Nanobody substitutions against an ArsR family transcriptional regulator

The surface this nanobody covers takes in a stretch of beta strand, the ends of two helices and neighbouring loops, with hydrophobic and charged side chains lying side by side. It belongs to an ArsR family transcriptional regulator from Candidatus Micrarchaeota, and the sequence shown may be a single domain. Every structure and outcome here is a computer prediction, with no laboratory measurement behind it.

Target sequence: MGRQANNQGEHKWRHLRVLVKPQNQAIIHLLSDGKPRMPVEICRELKEFPKATLYIAMRELVMKKILIPKIIVEKGKKRKTLTDILGYTLDPDVSELIKLLNEADKLAENISMR

Starting nanobody: EVQLVESGGGLVQAGGSLRLSCAASGFTNSSYTATWYRQAPGKEREWVAAISSRGNAMYADSVKGRFTISRDNSKNTVYLQMNSLKPEDTAVYYCNVSVRESGGILRDYWGQGTQVTVSS

Predicted starting complex, target first:
Amino acid sequence: MGRQANNQGEHKWRHLRVLVKPQNQAIIHLLSDGKPRMPVEICRELKEFPKATLYIAMRELVMKKILIPKIIVEKGKKRKTLTDILGYTLDPDVSELIKLLNEADKLAENISMR
Amino acid sequence: EVQLVESGGGLVQAGGSLRLSCAASGFTNSSYTATWYRQAPGKEREWVAAISSRGNAMYADSVKGRFTISRDNSKNTVYLQMNSLKPEDTAVYYCNVSVRESGGILRDYWGQGTQVTVSS
Repeated sequence: MGRQANNQGEHKWRHLRVLVKPQNQAIIHLLSDGKPRMPVEICRELKEFPKATLYIAMRELVMKKILIPKIIVEKGKKRKTLTDILGYTLDPDVSELIKLLNEADKLAENISMR
Repeated sequence: EVQLVESGGGLVQAGGSLRLSCAASGFTNSSYTATWYRQAPGKEREWVAAISSRGNAMYADSVKGRFTISRDNSKNTVYLQMNSLKPEDTAVYYCNVSVRESGGILRDYWGQGTQVTVSS
């Protein structure tokens, strides 16, 4: 009984937990204009966070498929190199999700301020 | 081998319309995110619009309401309908496709671009 309830409760909205972390939100906001940014550019623009925190956040966001690496593939090469990375961008499905979450958060804030 | 071929560029009068196409070949499925970028002479490459494999679209503010991105998965082709064109829309337009392949590897492909010139 407790094991079944805990599993159901522990999984509720679990895919959204990554989106509430302040460093993750800052990276997502920065990338919402669609412009690819390299990790060093992201760290340069978000100086309120330690570099180590931002690198961990970027790795987590890529693993969760929230960020898309943009890579130029040279014509004719059989093996692709990672040195051609242009930077990270935001997945359009995630951008839609963030838009909905922002609207929900605004409503929650309005409810709280009543 | 994945290849992207853009077409539909050209010279058009301000206020006119063009439809760009990006034909994708060499994919084993249609599970890819497609993006249009543009680059004017002397400027950085600029994001224009993107569409997910699920059909969710997003647009740069400068083109919202004038441009529409769409896709035809049966033809593996992505379109950019450009209406109410302005001289500042003059650029080389690039198709970019991001796909997740076997083993979870994300692959990112670029076309060679198509020129759009909007004259007054």

Residues are numbered sequentially along each chain, not by an antibody scheme, and substitutions are always in the binder. At the outset, CDR2 meets the target's Pro92, Asp93 and Ser95, CDR3 lies along target residues Ile68 to Ile71, and framework Trp47 rests on the target's Asp33 and Gly34. Each design is made from, and compared with, the best so far, called the working design.

Design 1. After S52Y, N56H and D108L, does the binder bind more or less avidly? Result: much less avidly, the prediction suggests. In the starting design, CDR2's Ser52 and Asn56 hydrogen-bond to the target's Asp93, and CDR3's Asp108 to the backbone of target Ile71. The variant has no reliable pose, so explanations are inferences: tyrosine may crowd the target's Pro92, and leucine's side chain cannot hydrogen-bond.

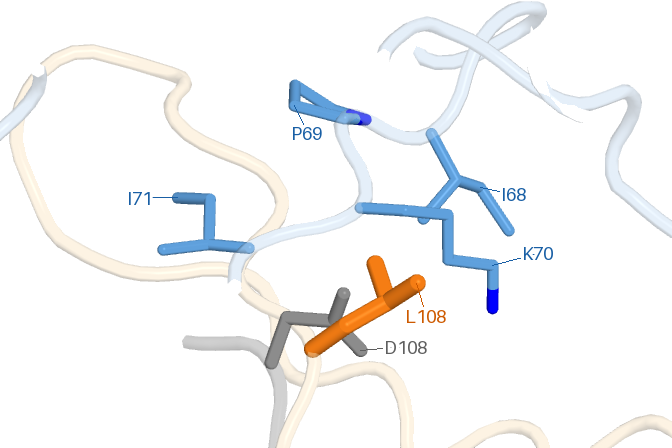
D108L near target Ile68 to Ile71, with the variant laid onto the earlier pose, the old side chain gray, the new one orange and target residues blue. These views use one predicted model apiece and draw its polar contacts as dashes; the text counts only contacts that most of the models share.

Design 2. Are S98Y, D108L and Y109M deleterious to binding? Result: yes, predicted to be severely so, and the binder cannot be placed with confidence. Within CDR3, Ser98 hydrogen-bonds to the target's Lys70, while Tyr109 only grazes target Val73. Replacing Ser98 and Asp108 together plausibly strips polar partners from the strand around that lysine.

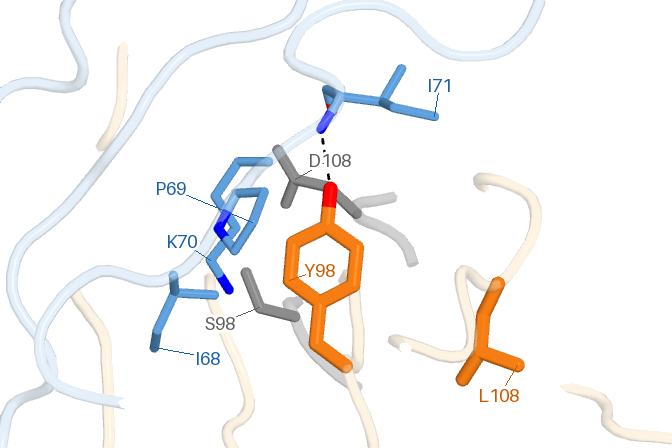
S98Y and D108L beside target Ile68, Pro69, Lys70 and Ile71.

Design 3. Can you tell me if M58N, E101R and D108S compromise binding? Result: yes, predicted binding is badly compromised, and no dependable pose emerges. CDR2's Met58 lies against the target's Pro92 and Ser95, a surface that shorter, polar asparagine may cover poorly. Glu101 has no stable contact to lose, but Asp108 changes too, so the blame cannot be assigned.

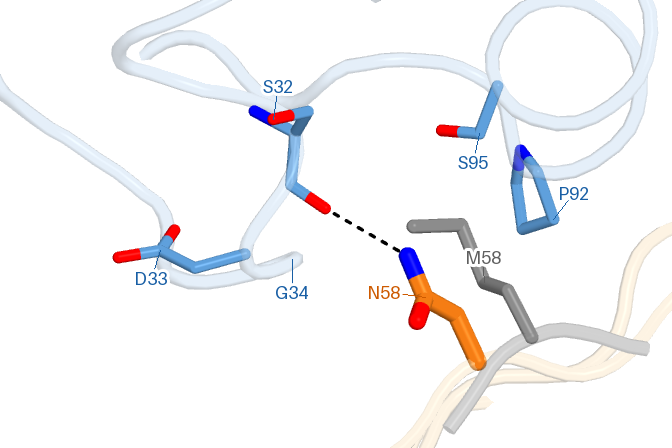
M58N among target Ser32, Asp33, Gly34, Pro92 and Ser95.

Design 4. True or false: S52N, S98A and R100E would boost affinity. Result: false; predicted affinity falls sharply, and the pose is uncertain. Alanine lacks the hydroxyl that Ser98 offers the target's Lys70, and asparagine needs more room than Ser52 beside target Pro92. R100E also reverses the charge of a CDR3 residue that leans on the target's Lys65.

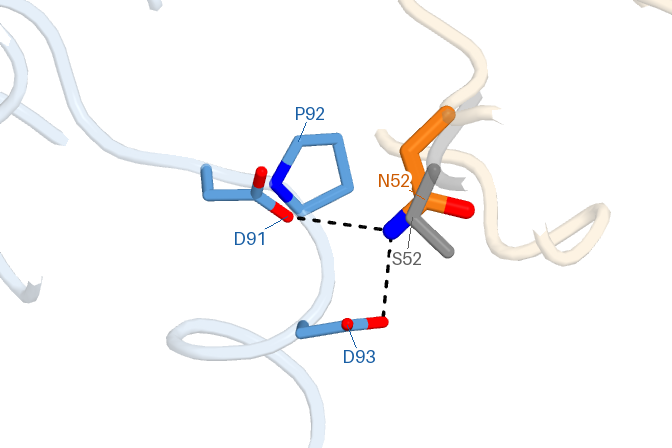
S52N next to target Asp91, Pro92 and Asp93.

Design 5. Rank M58T, D108Y and Y109E against the working design: which binds more strongly? Result: the working design, by a wide predicted margin. The variant finds no convincing pose. Threonine has less reach than Met58 toward the target's Pro92, and the negative charge added at binder position 109 evidently does not make up for the combined changes.

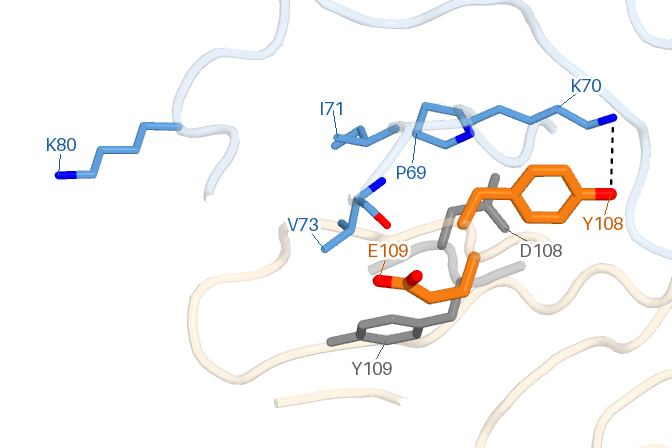
D108Y and Y109E near target Lys70, Ile71, Val73 and Lys80.

Design 6. With S52G, N56A and E101Y, is binding more or less avid? Result: more avid, as modelled, and this becomes the working design. Gly52 and Ala56 give up side-chain hydrogen bonds to the target's Asp93, but Ala56 now packs against it and bonds to it through the backbone. The binder's Ser53 gains hydrogen bonds to the same aspartate, and its Thr33 reaches target Ile68. Smaller side chains may let CDR2 settle around the carboxylate. Tyr101 makes no lasting contact, though an indirect contribution is possible.

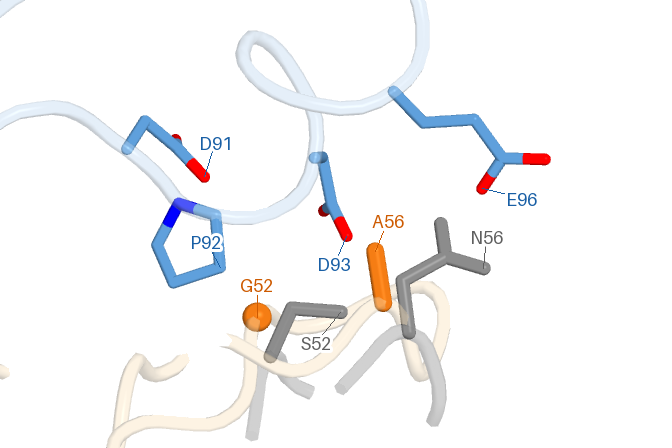
N56A and S52G around target Asp91, Pro92, Asp93 and Glu96.

Design 7. Is the combination A56H, N96Q and D108Y deleterious? Result: yes, heavily so in the prediction, which gives no trustworthy pose. In the working design, CDR3's Asn96 hydrogen-bonds to the target's Lys70, and Asp108 now forms a salt bridge with it. Tyrosine cannot supply that charge, and histidine may be too bulky where Ala56 meets target Asp93.

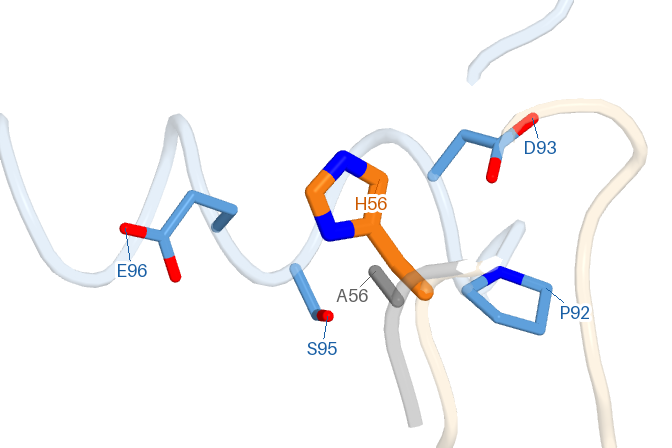
A56H near target Pro92, Asp93, Ser95 and Glu96.

Design 8. Tell me, do G52K, S53R, R54Y and N96T compromise binding? Result: yes, computed binding drops steeply, with no settled pose. Positive charges near the target's Asp93 might look attractive, but the binder's Ser53 and Arg54 already hold it with their backbones. Long side chains at 52 and 53 may disturb that fit, while threonine may not reach target Lys70 as Asn96 does.

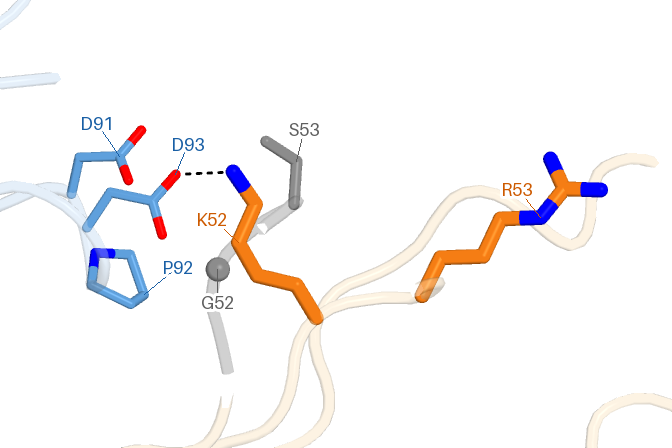
G52K and S53R beside target Asp91, Pro92 and Asp93.

Design 9. True or false: T33I, S53G and G104P would raise affinity. Result: true, predicted affinity goes up, and all three are carried forward. In CDR1, Ile33 keeps threonine's contact with the target's Pro92 but loses target Ile68. Gly53 retains the backbone bond to target Asp93, and Ala57 adds one to target Ser95. In CDR3, Pro104 and Ile105 now rest on target Pro69, and Tyr101 on target Ile71. Proline may stiffen the loop against this hydrophobic strand. The gain comes even though the binder's Tyr37, Asn96 and Arg100 lose hold of target Pro36, Lys70 and Lys65, respectively.

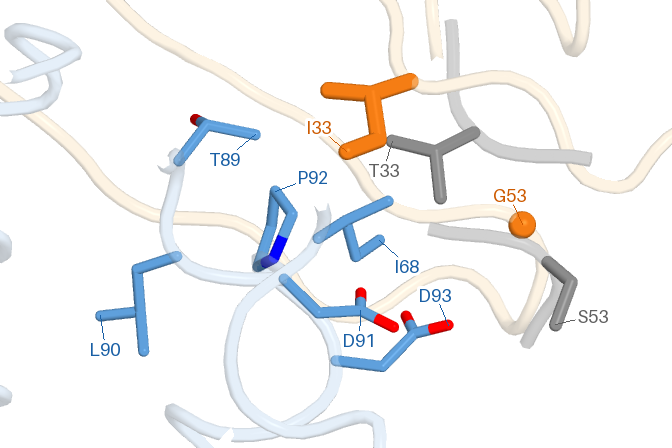
T33I and S53G with target Ile68 and Thr89 to Asp93.

Design 10. Which binds more strongly, the working design or a variant with I51E, G53S, G55T and R107D? Result: the working design is predicted to be far stronger, and the variant's placement is unreliable. Gly53 and Gly55 bond to the target's Asp93 through their backbones, in a turn that branched threonine may strain. Ile51 and Arg107 only brush the target, but a charge at framework-adjacent position 51 could upset the nanobody's own packing.

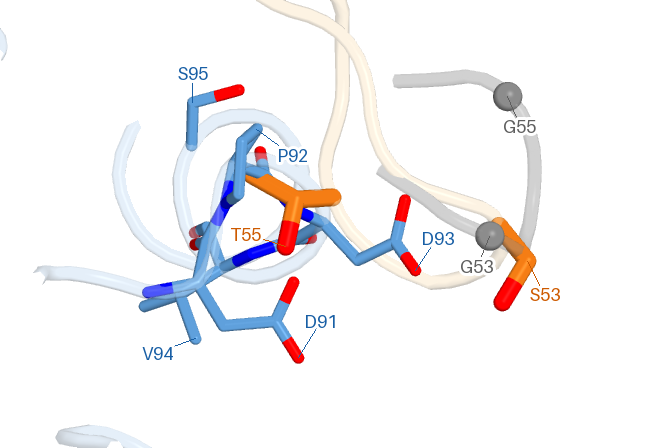
G53S and G55T near target Asp91 to Ser95, with the variant laid onto the earlier pose.

Design 11. After R54K, R107Q and D108Y, is the target bound more or less avidly? Result: far less avidly, it is predicted, and without a credible pose. Lysine preserves the charge of Arg54 beside the target's Asp93, and Arg107 has only slight contacts here. The likeliest cost is losing Asp108's salt bridge to target Lys70, though that substitution is not isolated.

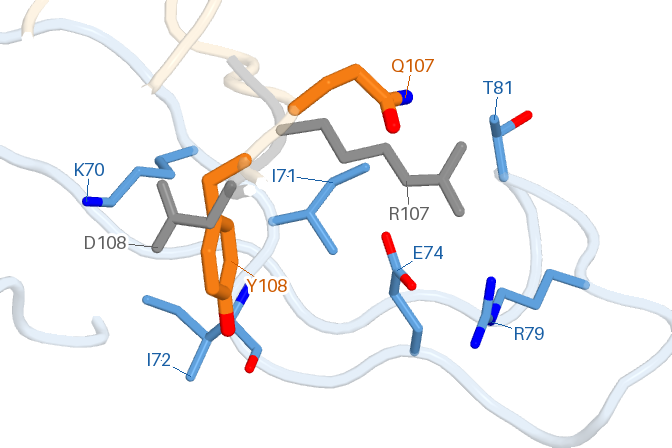
D108Y and R107Q near target Lys70, Ile71, Glu74 and Arg79, with the variant laid onto the earlier pose.

Design 12. Are N29S, S30T, A34G and S102R deleterious? Result: no; they are predicted to be advantageous, and they join the working design. The three CDR1 positions make no persistent target contact before or after. In CDR3, Arg102 forms a salt bridge with the target's Asp84, where serine had no stable partner. Its length and charge offer the simplest explanation, although CDR1 may help indirectly.

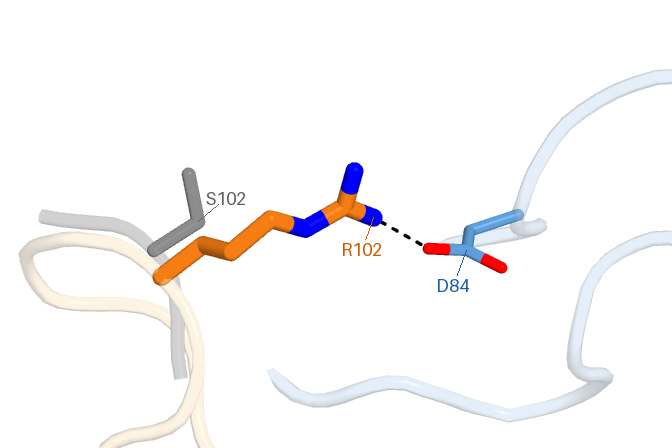
S102R and target Asp84.

Design 13. Can you say whether G52S, G53S, P104G and L106Y compromise binding? Result: yes, modelled binding is weaker. Ser52 regains its hydrogen bond to the target's Asp93, but binder residues 53 to 56 lose their backbone bonds to it, apparently a poor trade. Gly104 scarcely reaches target Pro69. Tyr106 behaves like leucine, packing on target Ile68 and Lys70 and pairing backbone to backbone with Pro69 and Ile71.

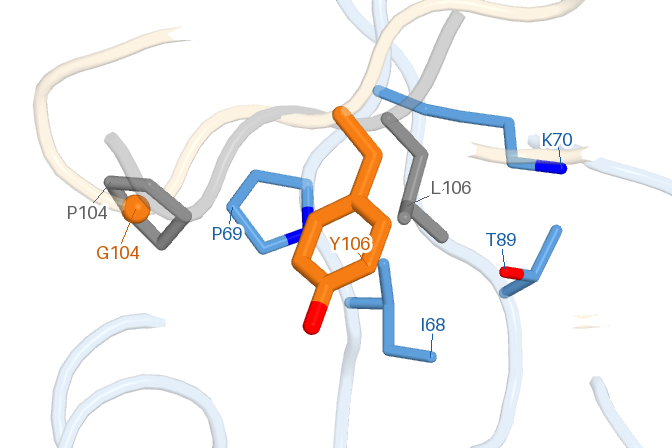
L106Y and P104G along target Ile68, Pro69, Lys70 and Thr89.

Design 14. True or false: G53S, R54Y and D108E would improve affinity. Result: false; computed affinity goes down greatly. Ser53 and Tyr54 keep their backbone bonds to the target's Asp93, but the salt bridge Arg54 now makes with it disappears. Glu108 touches target Lys70 and bonds to the Ile71 backbone, yet lacks aspartate's salt bridge, so charge alone seems insufficient. The pose shifts, and despite some new contacts, the binder's Tyr101 leaves target Ile71 and Ile105 leaves target Pro69.

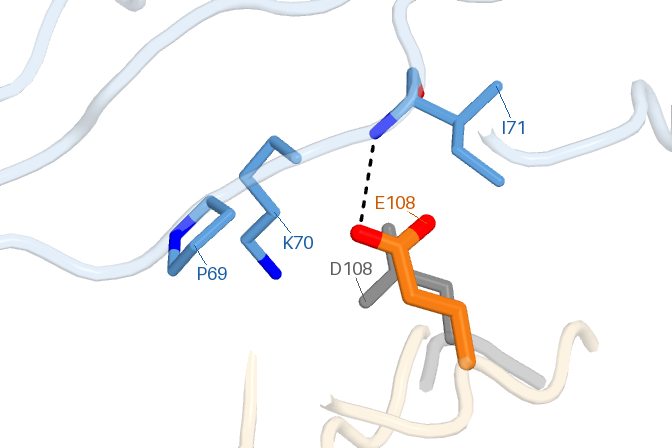
D108E beside target Pro69, Lys70 and Ile71, with the old binder laid onto the new pose.

Design 15. How does a variant with R54D, Y101R and L106I rank against the working design? Result: far below it in predicted binding, with no secure pose. Asp54 would put a negative charge beside the target's Asp93, and Arg101 removes the ring lying on target Ile71. Isoleucine branches closer to the backbone than Leu106 and might fit differently against target Ile68.

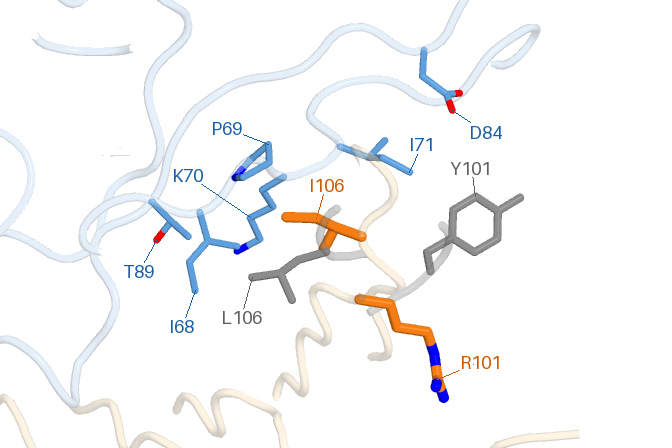
L106I and Y101R near target Ile68 to Ile71 and Asp84, with the variant laid onto the earlier pose.

Design 16. Do G55R, Y101F and R107N make binding more or less avid? Result: less avid, according to the prediction. Arg55 loses glycine's backbone bond to the target's Asp93, despite its complementary charge. Phe101 no longer holds target Ile71, and short, neutral Asn107 gives up the packing on Ile71 and the salt bridge to target Glu74 that Arg107 makes in the working design.

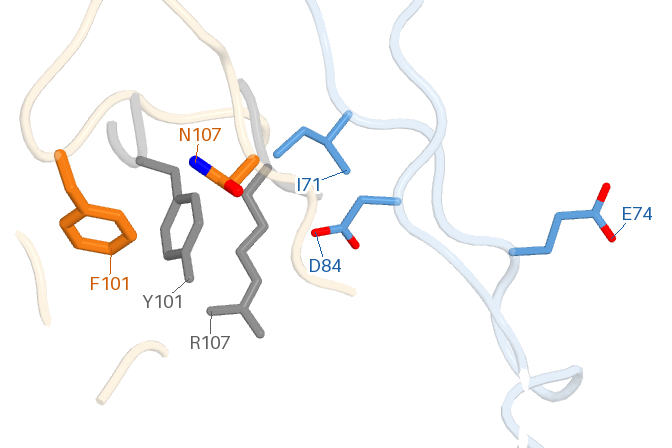
R107N and Y101F near target Ile71, Glu74 and Asp84.

Design 17. Are S98G, R102K and D108A deleterious to binding? Result: yes, the predicted damage is large, and the pose is left in doubt. Lys102 could in principle still pair with the target's Asp84. Glycine and alanine, however, remove both the hydroxyl and the carboxylate that hold target Lys70, which is the more probable cause.

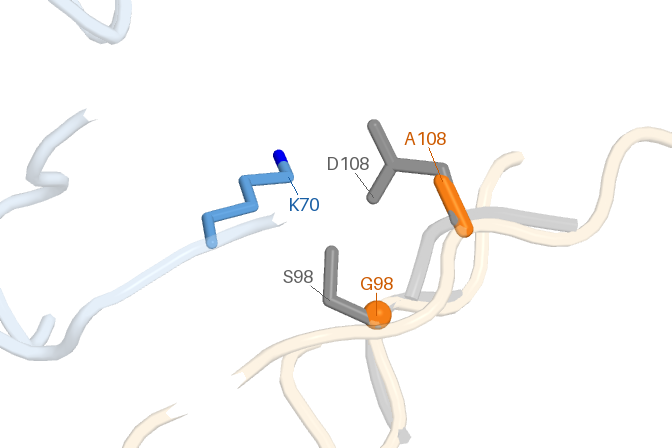
D108A and S98G near target Lys70, with the variant laid onto the earlier pose.

Design 18. Tell me, is binding compromised by A56N, M58R and L106E? Result: yes, drastically in the model, and the pose moves. Asn56 hydrogen-bonds to the target's Asp93, but the backbone bonds from binder positions 55 and 56 vanish. Arg58 touches target Gly34 and Pro92 while losing methionine's contacts with Ser32, Leu90 and Ser95. Glu106 keeps target Ile68 but loses the backbone pairing with the strand. Charged side chains seem ill suited to these two packing positions.

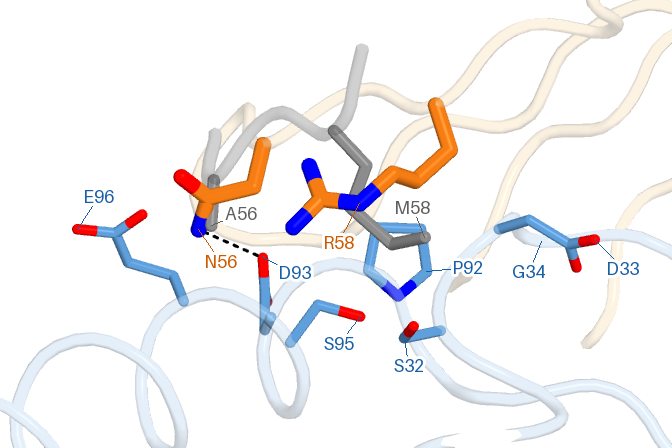
M58R and A56N among target Ser32 to Gly34, Pro92, Asp93 and Ser95.

Design 19. True or false: I33H, P104W and I105F would boost affinity. Result: false; expected affinity falls a long way. His33 still meets the target's Pro92, and Trp104 its Pro69. Phe105, however, keeps only Pro69, whereas isoleucine also covers target Lys70, Ile71 and Leu86. Arg107 loses its salt bridge to target Glu74, suggesting that the larger rings seat CDR3 less well.

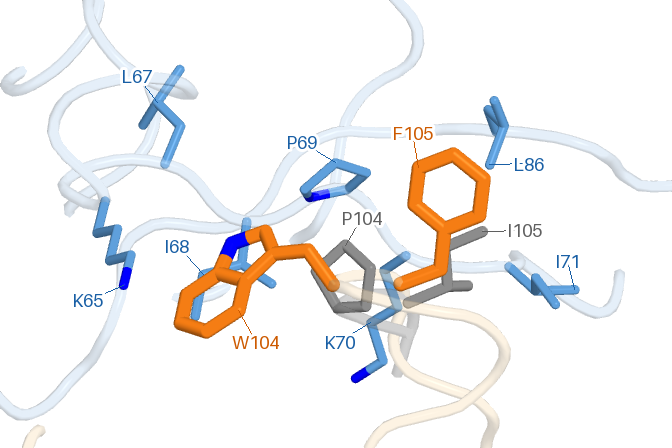
I105F and P104W along target Lys65, Leu67 to Ile71 and Leu86.

The best overall is design 12, which carries the substitutions of designs 6, 9 and 12. Its interface is modelled with confidence, and it is predicted to bind far better than the starting nanobody.

Final sequence: EVQLVESGGGLVQAGGSLRLSCAASGFTSTSYIGTWYRQAPGKEREWVAAIGGRGAAMYADSVKGRFTISRDNSKNTVYLQMNSLKPEDTAVYYCNVSVRYRGPILRDYWGQGTQVTVSS

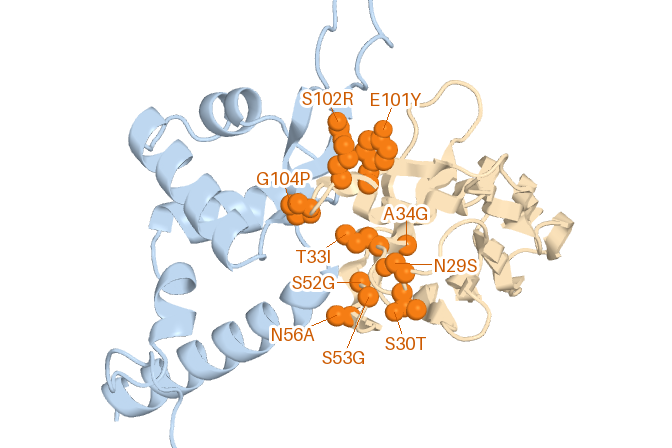
The whole final complex, with the target pale blue, the binder pale orange and side chains that differ from the start as orange spheres.

Substitutions always come in groups here, so preferences at single positions are inferred. Around the target's Asp93, the predictions favor a compact CDR2 that binds through its backbone: glycine at 52, 53 and 55, alanine at 56, and Arg54 for a salt bridge. Hydrophobic Ile33 and Met58 cover target Pro92, while Trp47 rests on target Asp33 and Gly34.

Along the target's strand from Ile68 to Ile71, they favor packing by Tyr101, Pro104, Ile105 and Leu106, with the backbone of 106 paired to the strand. Ser98 and Asp108 hold target Lys70, and Arg102 and Arg107 meet target Asp84 and Glu74. The changes to avoid are bulk at binder positions 52, 53, 55 and 56, charge at 58 and 106, large rings at 104 and 105, and replacement of Asp108: every design that alters it, even to glutamate, is predicted to bind far less well.